# Fitting a minibinder to a DNA alkylation repair protein

The starting design is a helical minibinder of 86 residues that rests against a DNA alkylation repair protein, mainly through the binder's third helix. Every structure and outcome here is a computed prediction, with nothing measured in an assay.

Target sequence: MGFIADLEKAYTANANAEYAVAMANYMKGHFSFYGMKTDVRRSLYKQALEANKQEVKDNARELARALYAKTERDYHYSGIEILMKELKKKFRPEDIGLIEHLIVTHSWWDSVDTIAKYLLGGYLQQFPQETEKVIERFSNSGNMWLNRSAIIFQLGYKKETDENLLFSECLKHKQSKEFFIQKAIGWALREYAKVNPHAVKTFVENAGLKPLSTREALKNI

Starting design: MDKELKEMVDKVEKIVPDLEARMSPYRAALKANGGNEDKAQKIVADVMLEFLDIDGLADKDEKKELSLLLQMVKVASEEVKKQEAQ

Modelled complex:
């Protein structure tokens, strides 16, 4: 039966109803959970991986899609984590379609932020020539989670952050009434301020961002 | 709780932006657990710390400090309740 069957057996056996309720409430009731803390879930993942190494290596993308199609959020996290491990520095050009699928499916900040930072961010580090095209498409989408991803994908870039792109995406979305867009702008600027606080302060002073974005961007300056 | 507890909560908010928005669902979970505040507070703190790792809001050192602060907030809250019950 293989990797997914092993995970399903392990996750079901290790469910915690009280944590499941609390995790679902934290996510505003959007998802159900088995209620495993990350260390427990990852330990069970590792055990299933040891028993199914070749299957996971050969089928990472298909297994991630299968896990992401399941009901419980615990599976969605595991599907994303397969891709983070197996695709690091091994992205294919067509993987942008899979990354986009994950962003627009079962969308909430917990999945989208991880996918944007590590999968989209990693993909565009490997294929920097694709950045303009992909980010323009995501930014112009009617889907808020694609818009948020276009703002935050550089969260892990540190000194390699494309400052002009970050600032232009923040300006492009500065009038959004969406809470998650206003927060994304503030968060991405706050993170970049760790590298170049002067540039962020100057940008924010002149950008006309909404108050929430401004407050979050300057929180640690 | 008093000044000391409030200072701990303020430190947590500095590390975790939007703490109030993230804490609202935990208050609902408290009621759902039959009002056992000690257990609910532990579960709330655990779940909050759990999702900091995914959210990427704090680095490794900040996550350690936040874990200690949340544990201290829980202990302080329990001590205040004991004193008020006397």

The binder's Val47 and Phe51 cover a largely hydrophobic patch around target Met23 and Tyr26, with Pro25 reaching in from the second helix. Nearby, the binder's Lys39 pairs with target Glu18, its Asp46 pairs with target Lys37, and its Glu50 hydrogen-bonds to target Thr38. Below, residues belong to the binder unless marked as the target's.

## 1. Positions 29 and 56

What happens with arginine in place of Ala29 and isoleucine in place of Gly56?

Predicted binding is reduced. Ala29 only grazes target Ala22 and Asn25, and Gly56, in a loop, only grazes target Trp187. With both enlarged, the candidate cannot be placed reliably, so contacts cannot explain the loss.

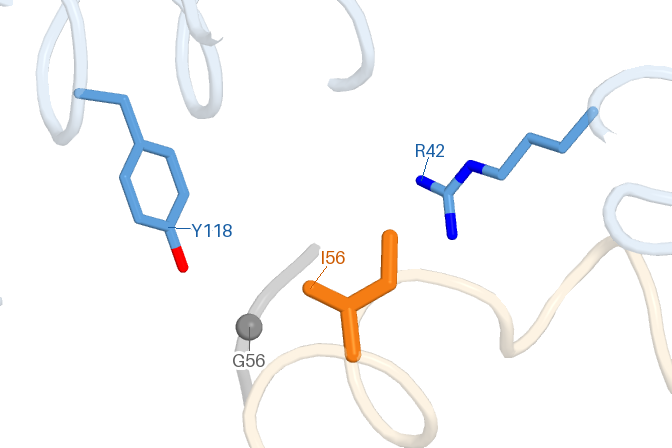
Isoleucine (orange) in place of Gly56 (gray), overlaid on the earlier pose, with target Arg42 and Tyr118 (blue). Throughout, dashed lines are the polar contacts of just the one model drawn; the text follows the consensus of the predictions, so the two can differ.

## 2. Positions 39 and 47

How does the third helix take asparagine in place of Lys39 and proline in place of Val47?

The candidate is a poorer predicted binder, with no dependable pose. It gives up the charge that pairs with target Glu18 and the valine lying against target Tyr19, Ala22, Met23 and Tyr26. Proline may also distort the helix.

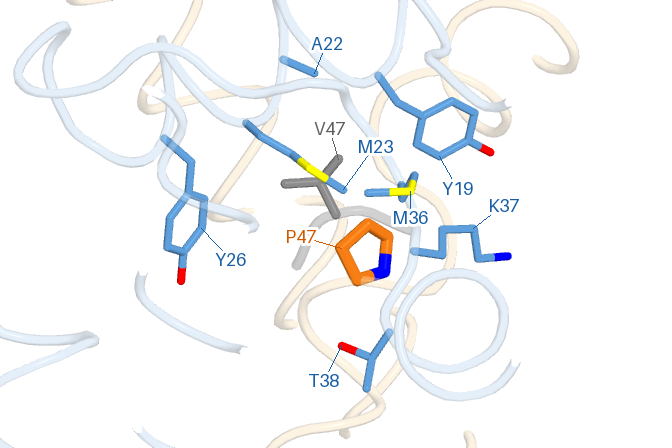
Proline in place of Val47, overlaid on the earlier pose, with target Tyr19, Ala22, Met23 and Tyr26.

## 3. Positions 25 and 50

What about alanine in place of Pro25 and serine in place of Glu50?

Predicted binding is improved, and this becomes the running best. In a shifted pose, Ala25 touches target Ala22 as well as Tyr26, while Ser50 hydrogen-bonds to target Thr38, now using its own backbone too. Smaller residues may let the helices settle closer, though neither substitution can be credited alone.

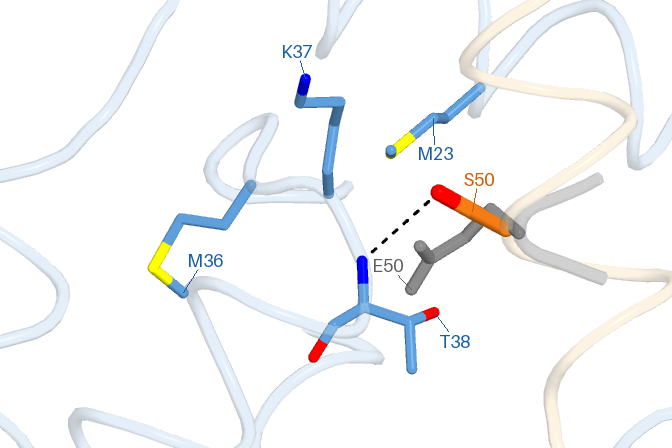
Serine in place of Glu50, with target Met23, Met36, Lys37 and Thr38.

## 4. Positions 14 and 25

What follows from isoleucine in place of both Lys14 and Ala25?

The pair is predicted to be damaging. Position 14, in the first helix, escapes a like charge at target Lys219 and trades target Glu216 for Arg215. Ile25 adds contact with target Asn25, but the pose moves and Ser24 and Ala28 lose their hold on that residue, perhaps through crowding.

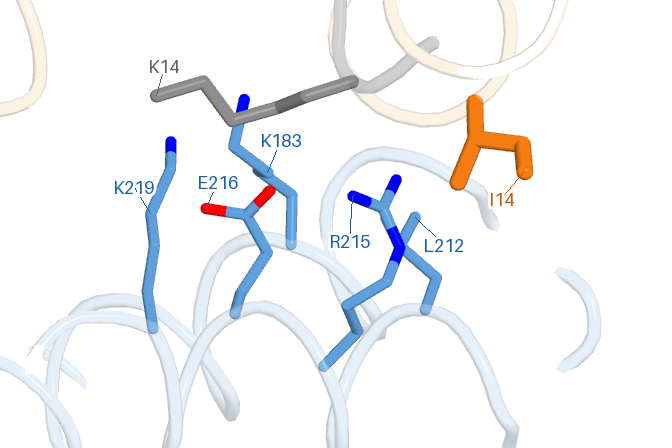
Isoleucine in place of Lys14, with target Arg215, Glu216 and Lys219.

## 5. Positions 46 and 53

How does the design fare with glutamate in place of Asp46 and lysine in place of Asp53?

It is a far better predicted binder, and both substitutions are carried forward. Glu46 keeps the bonds to target Tyr19 and Lys37. Where Asp53 hardly reaches target Arg42, Lys53 bonds to it through the backbone, lies against target Thr38 and forms a salt bridge with target Asp39. That charge match plausibly helps, although it is not tested alone. Elsewhere, Asp10 gains a salt bridge to target Lys219, and Lys14 meets target Trp187.

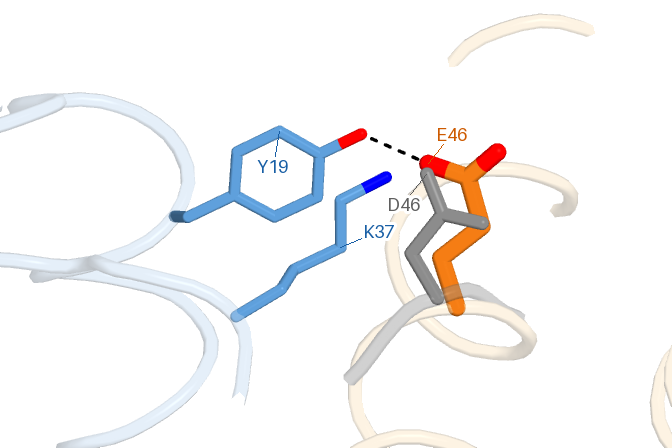
Glutamate in place of Asp46, with target Tyr19 and Lys37.

## 6. Position 55

What does proline in place of Asp55 do?

Predicted binding is sharply reduced. Asp55, in the third helix, hydrogen-bonds to target Thr114 near the like charge of target Asp113. Proline removes that repulsion and touches target Arg42 and Met84, but the binder shifts, breaking the contacts with target Lys219 and Trp187. Its rigid backbone may be responsible.

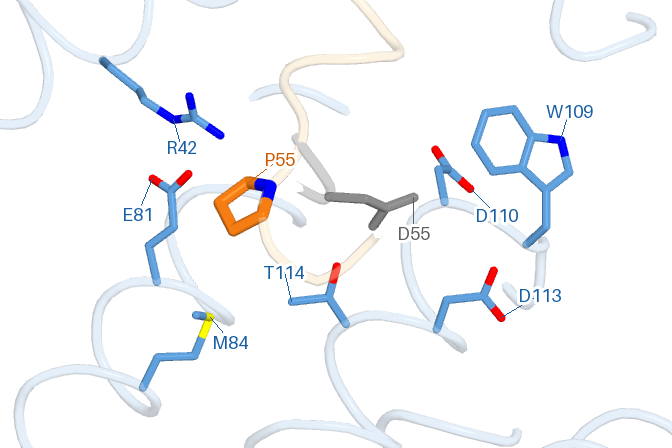
Proline in place of Asp55, with target Arg42, Met84, Asp113 and Thr114.

## 7. Positions 46 and 50

And aspartate in place of Glu46, together with asparagine in place of Ser50?

This is a much poorer predicted binder. Asp46 still bonds to target Tyr19 and Lys37, whereas Asn50 loses serine's packing against target Lys37 and the bond from its own backbone to target Thr38. The pose shifts, possibly because asparagine needs more room.

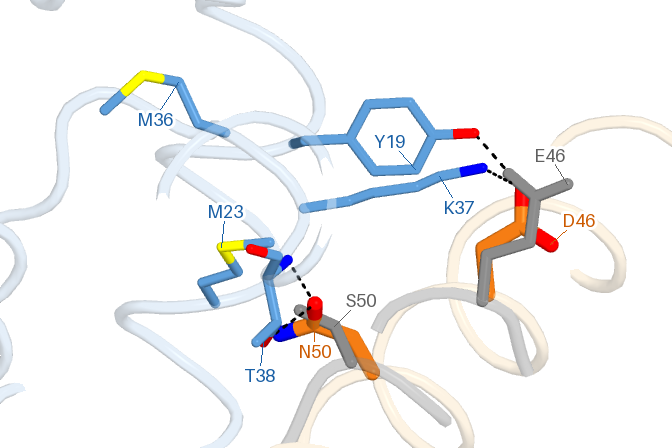
Asparagine in place of Ser50 and aspartate in place of Glu46, with target Tyr19, Lys37 and Thr38.

## 8. Positions 10 and 51

What comes of glutamate in place of Asp10 and aspartate in place of Phe51?

Together they are predicted to be severely damaging. Phe51 nestles among target Met23, Tyr26, Met27 and Phe33, while aspartate reaches only the tyrosine and brings a charge to a greasy surface. That is the likelier cause, but Glu10 also loses the salt bridge to target Lys219.

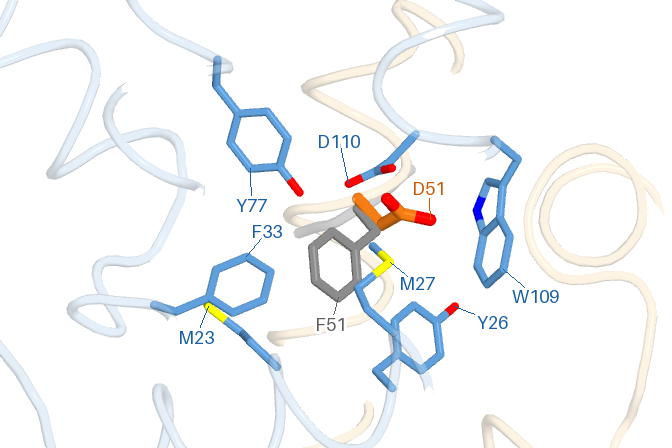
Aspartate in place of Phe51, with target Met23, Tyr26, Met27 and Phe33.

## 9. Position 46

How does leucine in place of Glu46 fare?

Predicted binding is greatly reduced, and no reliable pose emerges. Leucine cannot reproduce glutamate's hydrogen bond to target Tyr19 or its salt bridge to target Lys37, on which this particular running best may depend.

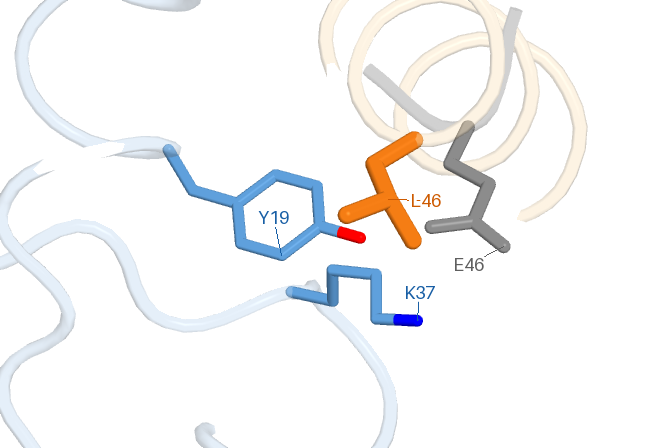
Leucine in place of Glu46, overlaid on the earlier pose, with target Tyr19 and Lys37.

## 10. Position 25

What happens with lysine in place of Ala25?

The result is a far poorer predicted binder. Alanine rests against target Tyr26, but lysine finds no lasting partner, suggesting that a long, charged side chain fits badly. The shifted binder gains salt bridges to target Arg190 while losing contacts with target Lys219 and Trp187.

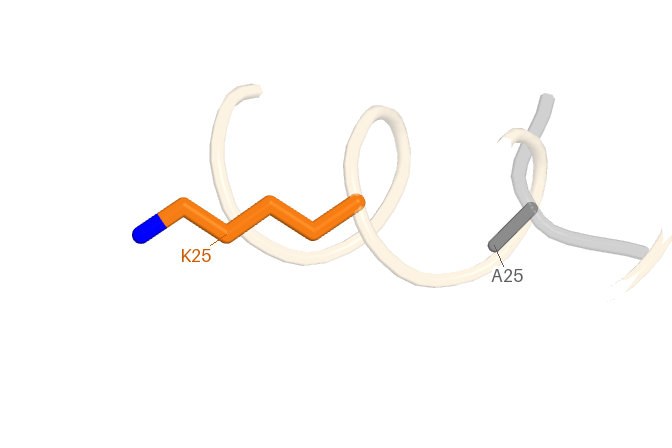
Lysine in place of Ala25, with the old binder overlaid on the new pose and no target residue near enough to draw.

## 11. Position 25

What about the opposite charge, glutamate in place of Ala25?

This too is predicted to be very damaging. Glutamate still touches target Tyr26, yet the pose moves and the same first-helix contacts disappear. With both charges disfavored, the site seems to prefer something small and neutral.

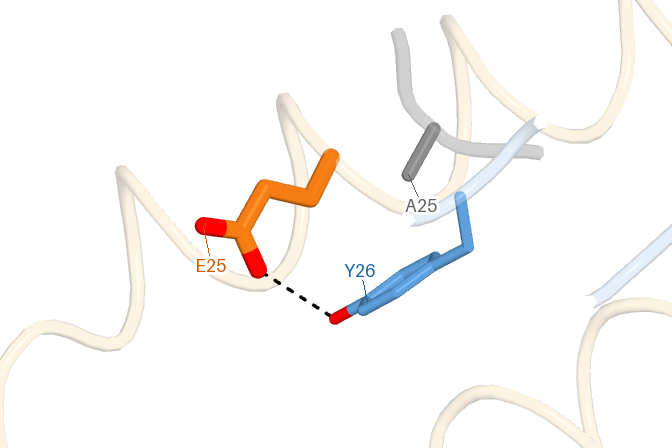
Glutamate in place of Ala25, with the old binder overlaid on the new pose beside target Tyr26.

## 12. Position 39

What is the effect of tyrosine in place of Lys39?

Predicted binding is heavily reduced, and the candidate has no trustworthy placement. Lys39 only brushes target Glu18 in the running best, so contacts hardly explain so large a loss. Its positive charge may matter even at a distance.

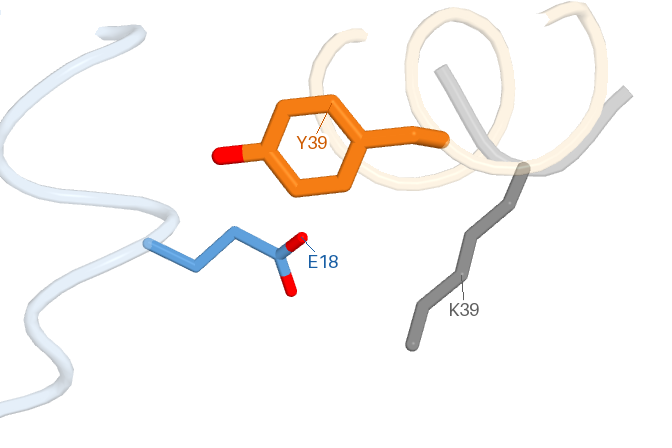
Tyrosine in place of Lys39, overlaid on the earlier pose, with target Glu18.

## 13. Position 33

How does the second helix take threonine in place of Asn33?

Predicted binding is greatly improved, making this the running best. Asparagine's hydrogen bond to target Glu18 gives way to packing against the same residue. Along the helix, Ala25, Ala28 and Ala32 gain contacts with target Ala22, Val21 and Glu18, respectively. A snugger helix appears to outweigh the lost bond.

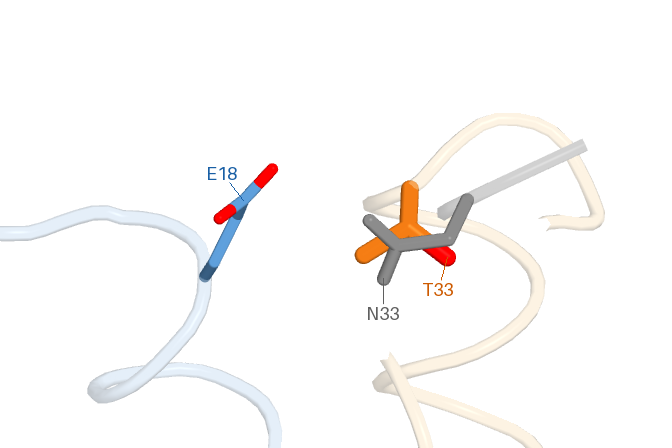
Threonine in place of Asn33, with target Glu18.

## 14. Position 46

With Thr33 present, what does leucine in place of Glu46 do?

Predicted binding is essentially unchanged, and Glu46 stays. Leucine loses the hydrogen bond to target Tyr19 but still leans on it. In this running best, Glu46 already lacks its salt bridge, and the better-seated second helix may make it less important. The same substitution can thus cost much in one setting and little in another.

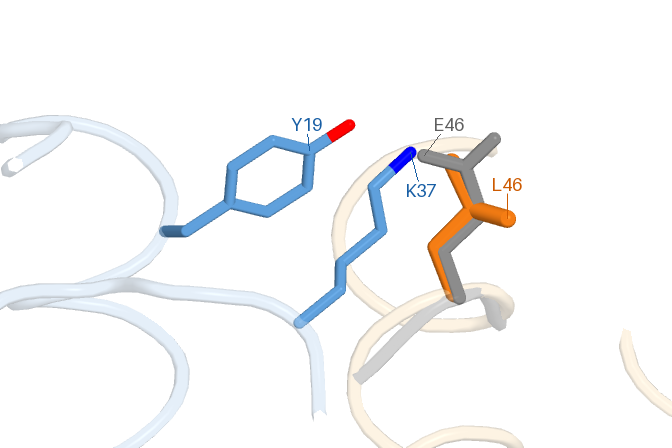
Leucine in place of Glu46, with target Tyr19 and Lys37.

## 15. Position 25

What does isoleucine in place of Ala25 do by itself?

It makes a poorer predicted binder. Isoleucine keeps target Ala22 and Tyr26 and adds packing and a backbone hydrogen bond to target Asn25. However, Ala21 parts from target Tyr26 and Ala28 from target Val21, as though the larger side chain props its neighbors away.

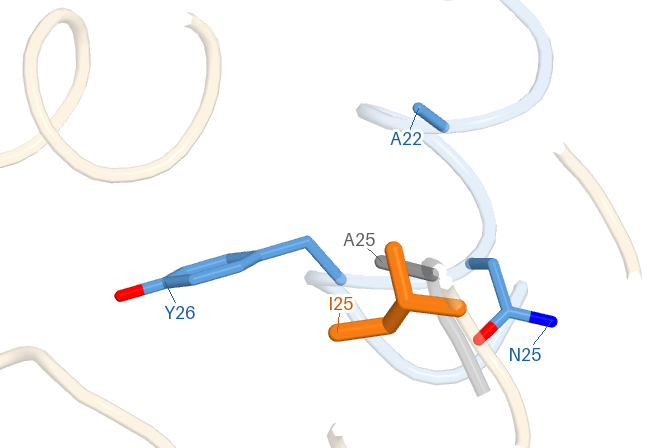
Isoleucine in place of Ala25, with target Ala22, Asn25 and Tyr26.

## 16. Positions 10 and 50

What follows from lysine in place of Asp10 and arginine in place of Ser50?

The combination is predicted to be strongly damaging. Lys10 forfeits the salt bridge to target Lys219. Arg50 reaches target Met23 and Tyr77, but abandons the bonds to target Thr38 and approaches target Arg41. Each puts a positive charge near another, so either could contribute.

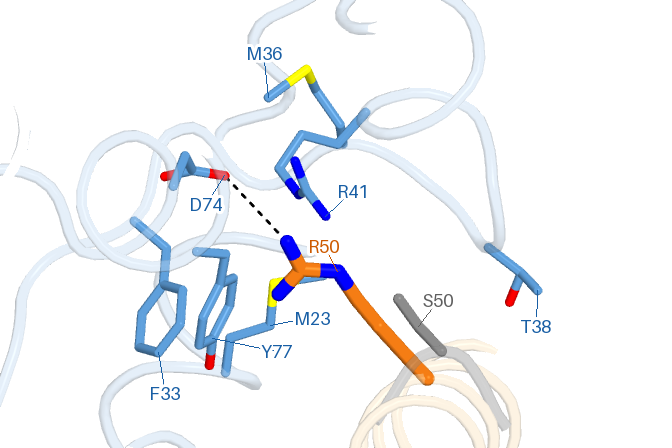
Arginine in place of Ser50, with target Met23, Thr38, Arg41 and Tyr77.

## 17. Positions 15 and 46

How about valine in place of Ile15 and aspartate in place of Glu46?

The pair is predicted to be tolerated, without a clear gain, so the running best stands. In the first helix, valine preserves isoleucine's contact with target Trp109. Asp46 keeps the hydrogen bond to target Tyr19 and adds a salt bridge to target Lys37, perhaps offset by Lys42 now lying near that same positive charge.

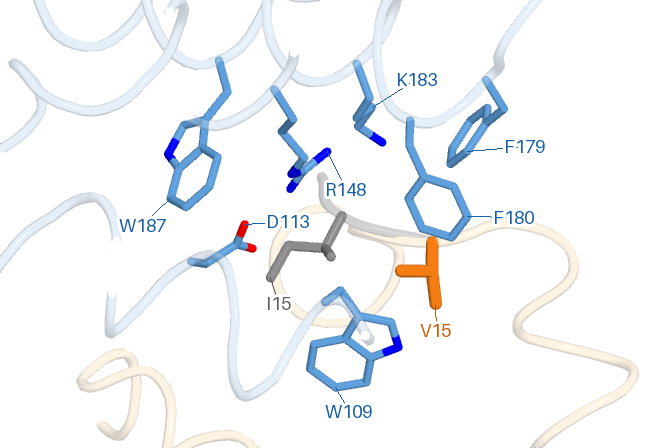
Valine in place of Ile15, with target Trp109, Phe179 and Phe180.

## 18. Positions 39 and 46

What happens with glutamate in place of Lys39 and aspartate in place of Glu46?

Predicted binding is steeply reduced. The salt bridge to target Glu18 disappears, the pose shifts, and Asp46 moves from target Tyr19 to target Lys37 and Thr38. Since aspartate is tolerated in the previous candidate, the charge reversal at position 39 is the likelier cause.

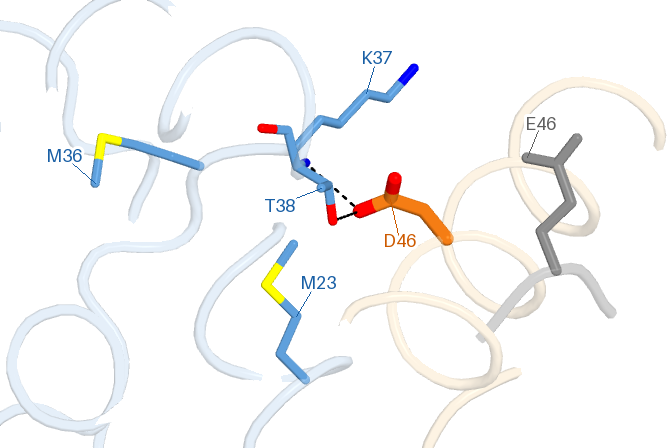
Aspartate in place of Glu46, with the old binder overlaid on the new pose beside target Lys37 and Thr38.

## What this target wants from a binder

Candidate 13 is the best overall, a far better predicted binder than the start, with a confidently modelled interface. It carries forward Ala25, Thr33, Glu46, Ser50 and Lys53.

Final design: MDKELKEMVDKVEKIVPDLEARMSAYRAALKATGGNEDKAQKIVAEVMLSFLKIDGLADKDEKKELSLLLQMVKVASEEVKKQEAQ

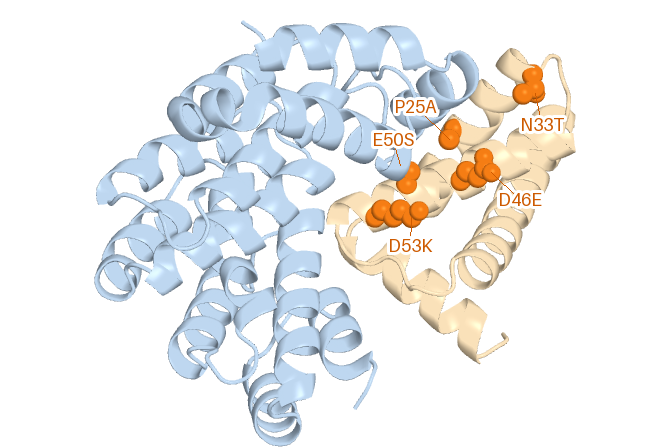
The final complex, with the target pale blue, the binder pale orange and the side chains that differ from the start as orange spheres.

On the third helix, the predictions favor a large hydrophobic residue at 51, where phenylalanine meets target Met23, Tyr26, Met27, Phe33 and Tyr77, with Ile43 and Val47 extending the packing. They also favor a small polar residue at 50 beside target Thr38, and positive charges at 39 and 53 facing target Glu18 and Asp39. Much of this evidence comes from paired substitutions. Position 46 accepts glutamate, aspartate or leucine once Thr33 is present.

On the second helix, they favor alanine at 25 and threonine at 33, which appear to let it lie close to the target. In and just after the first helix, the best design sets an acidic Asp10 against target Lys219, Lys14 against target Trp187, and the hydrophobic Ile15 and Val16 against target Trp109.

The predictions argue against bulk or charge at 25, proline at 55 and removing the positive charge at 39. Less directly, they also disfavor proline at 47, larger side chains at 50 and a negative charge at 51.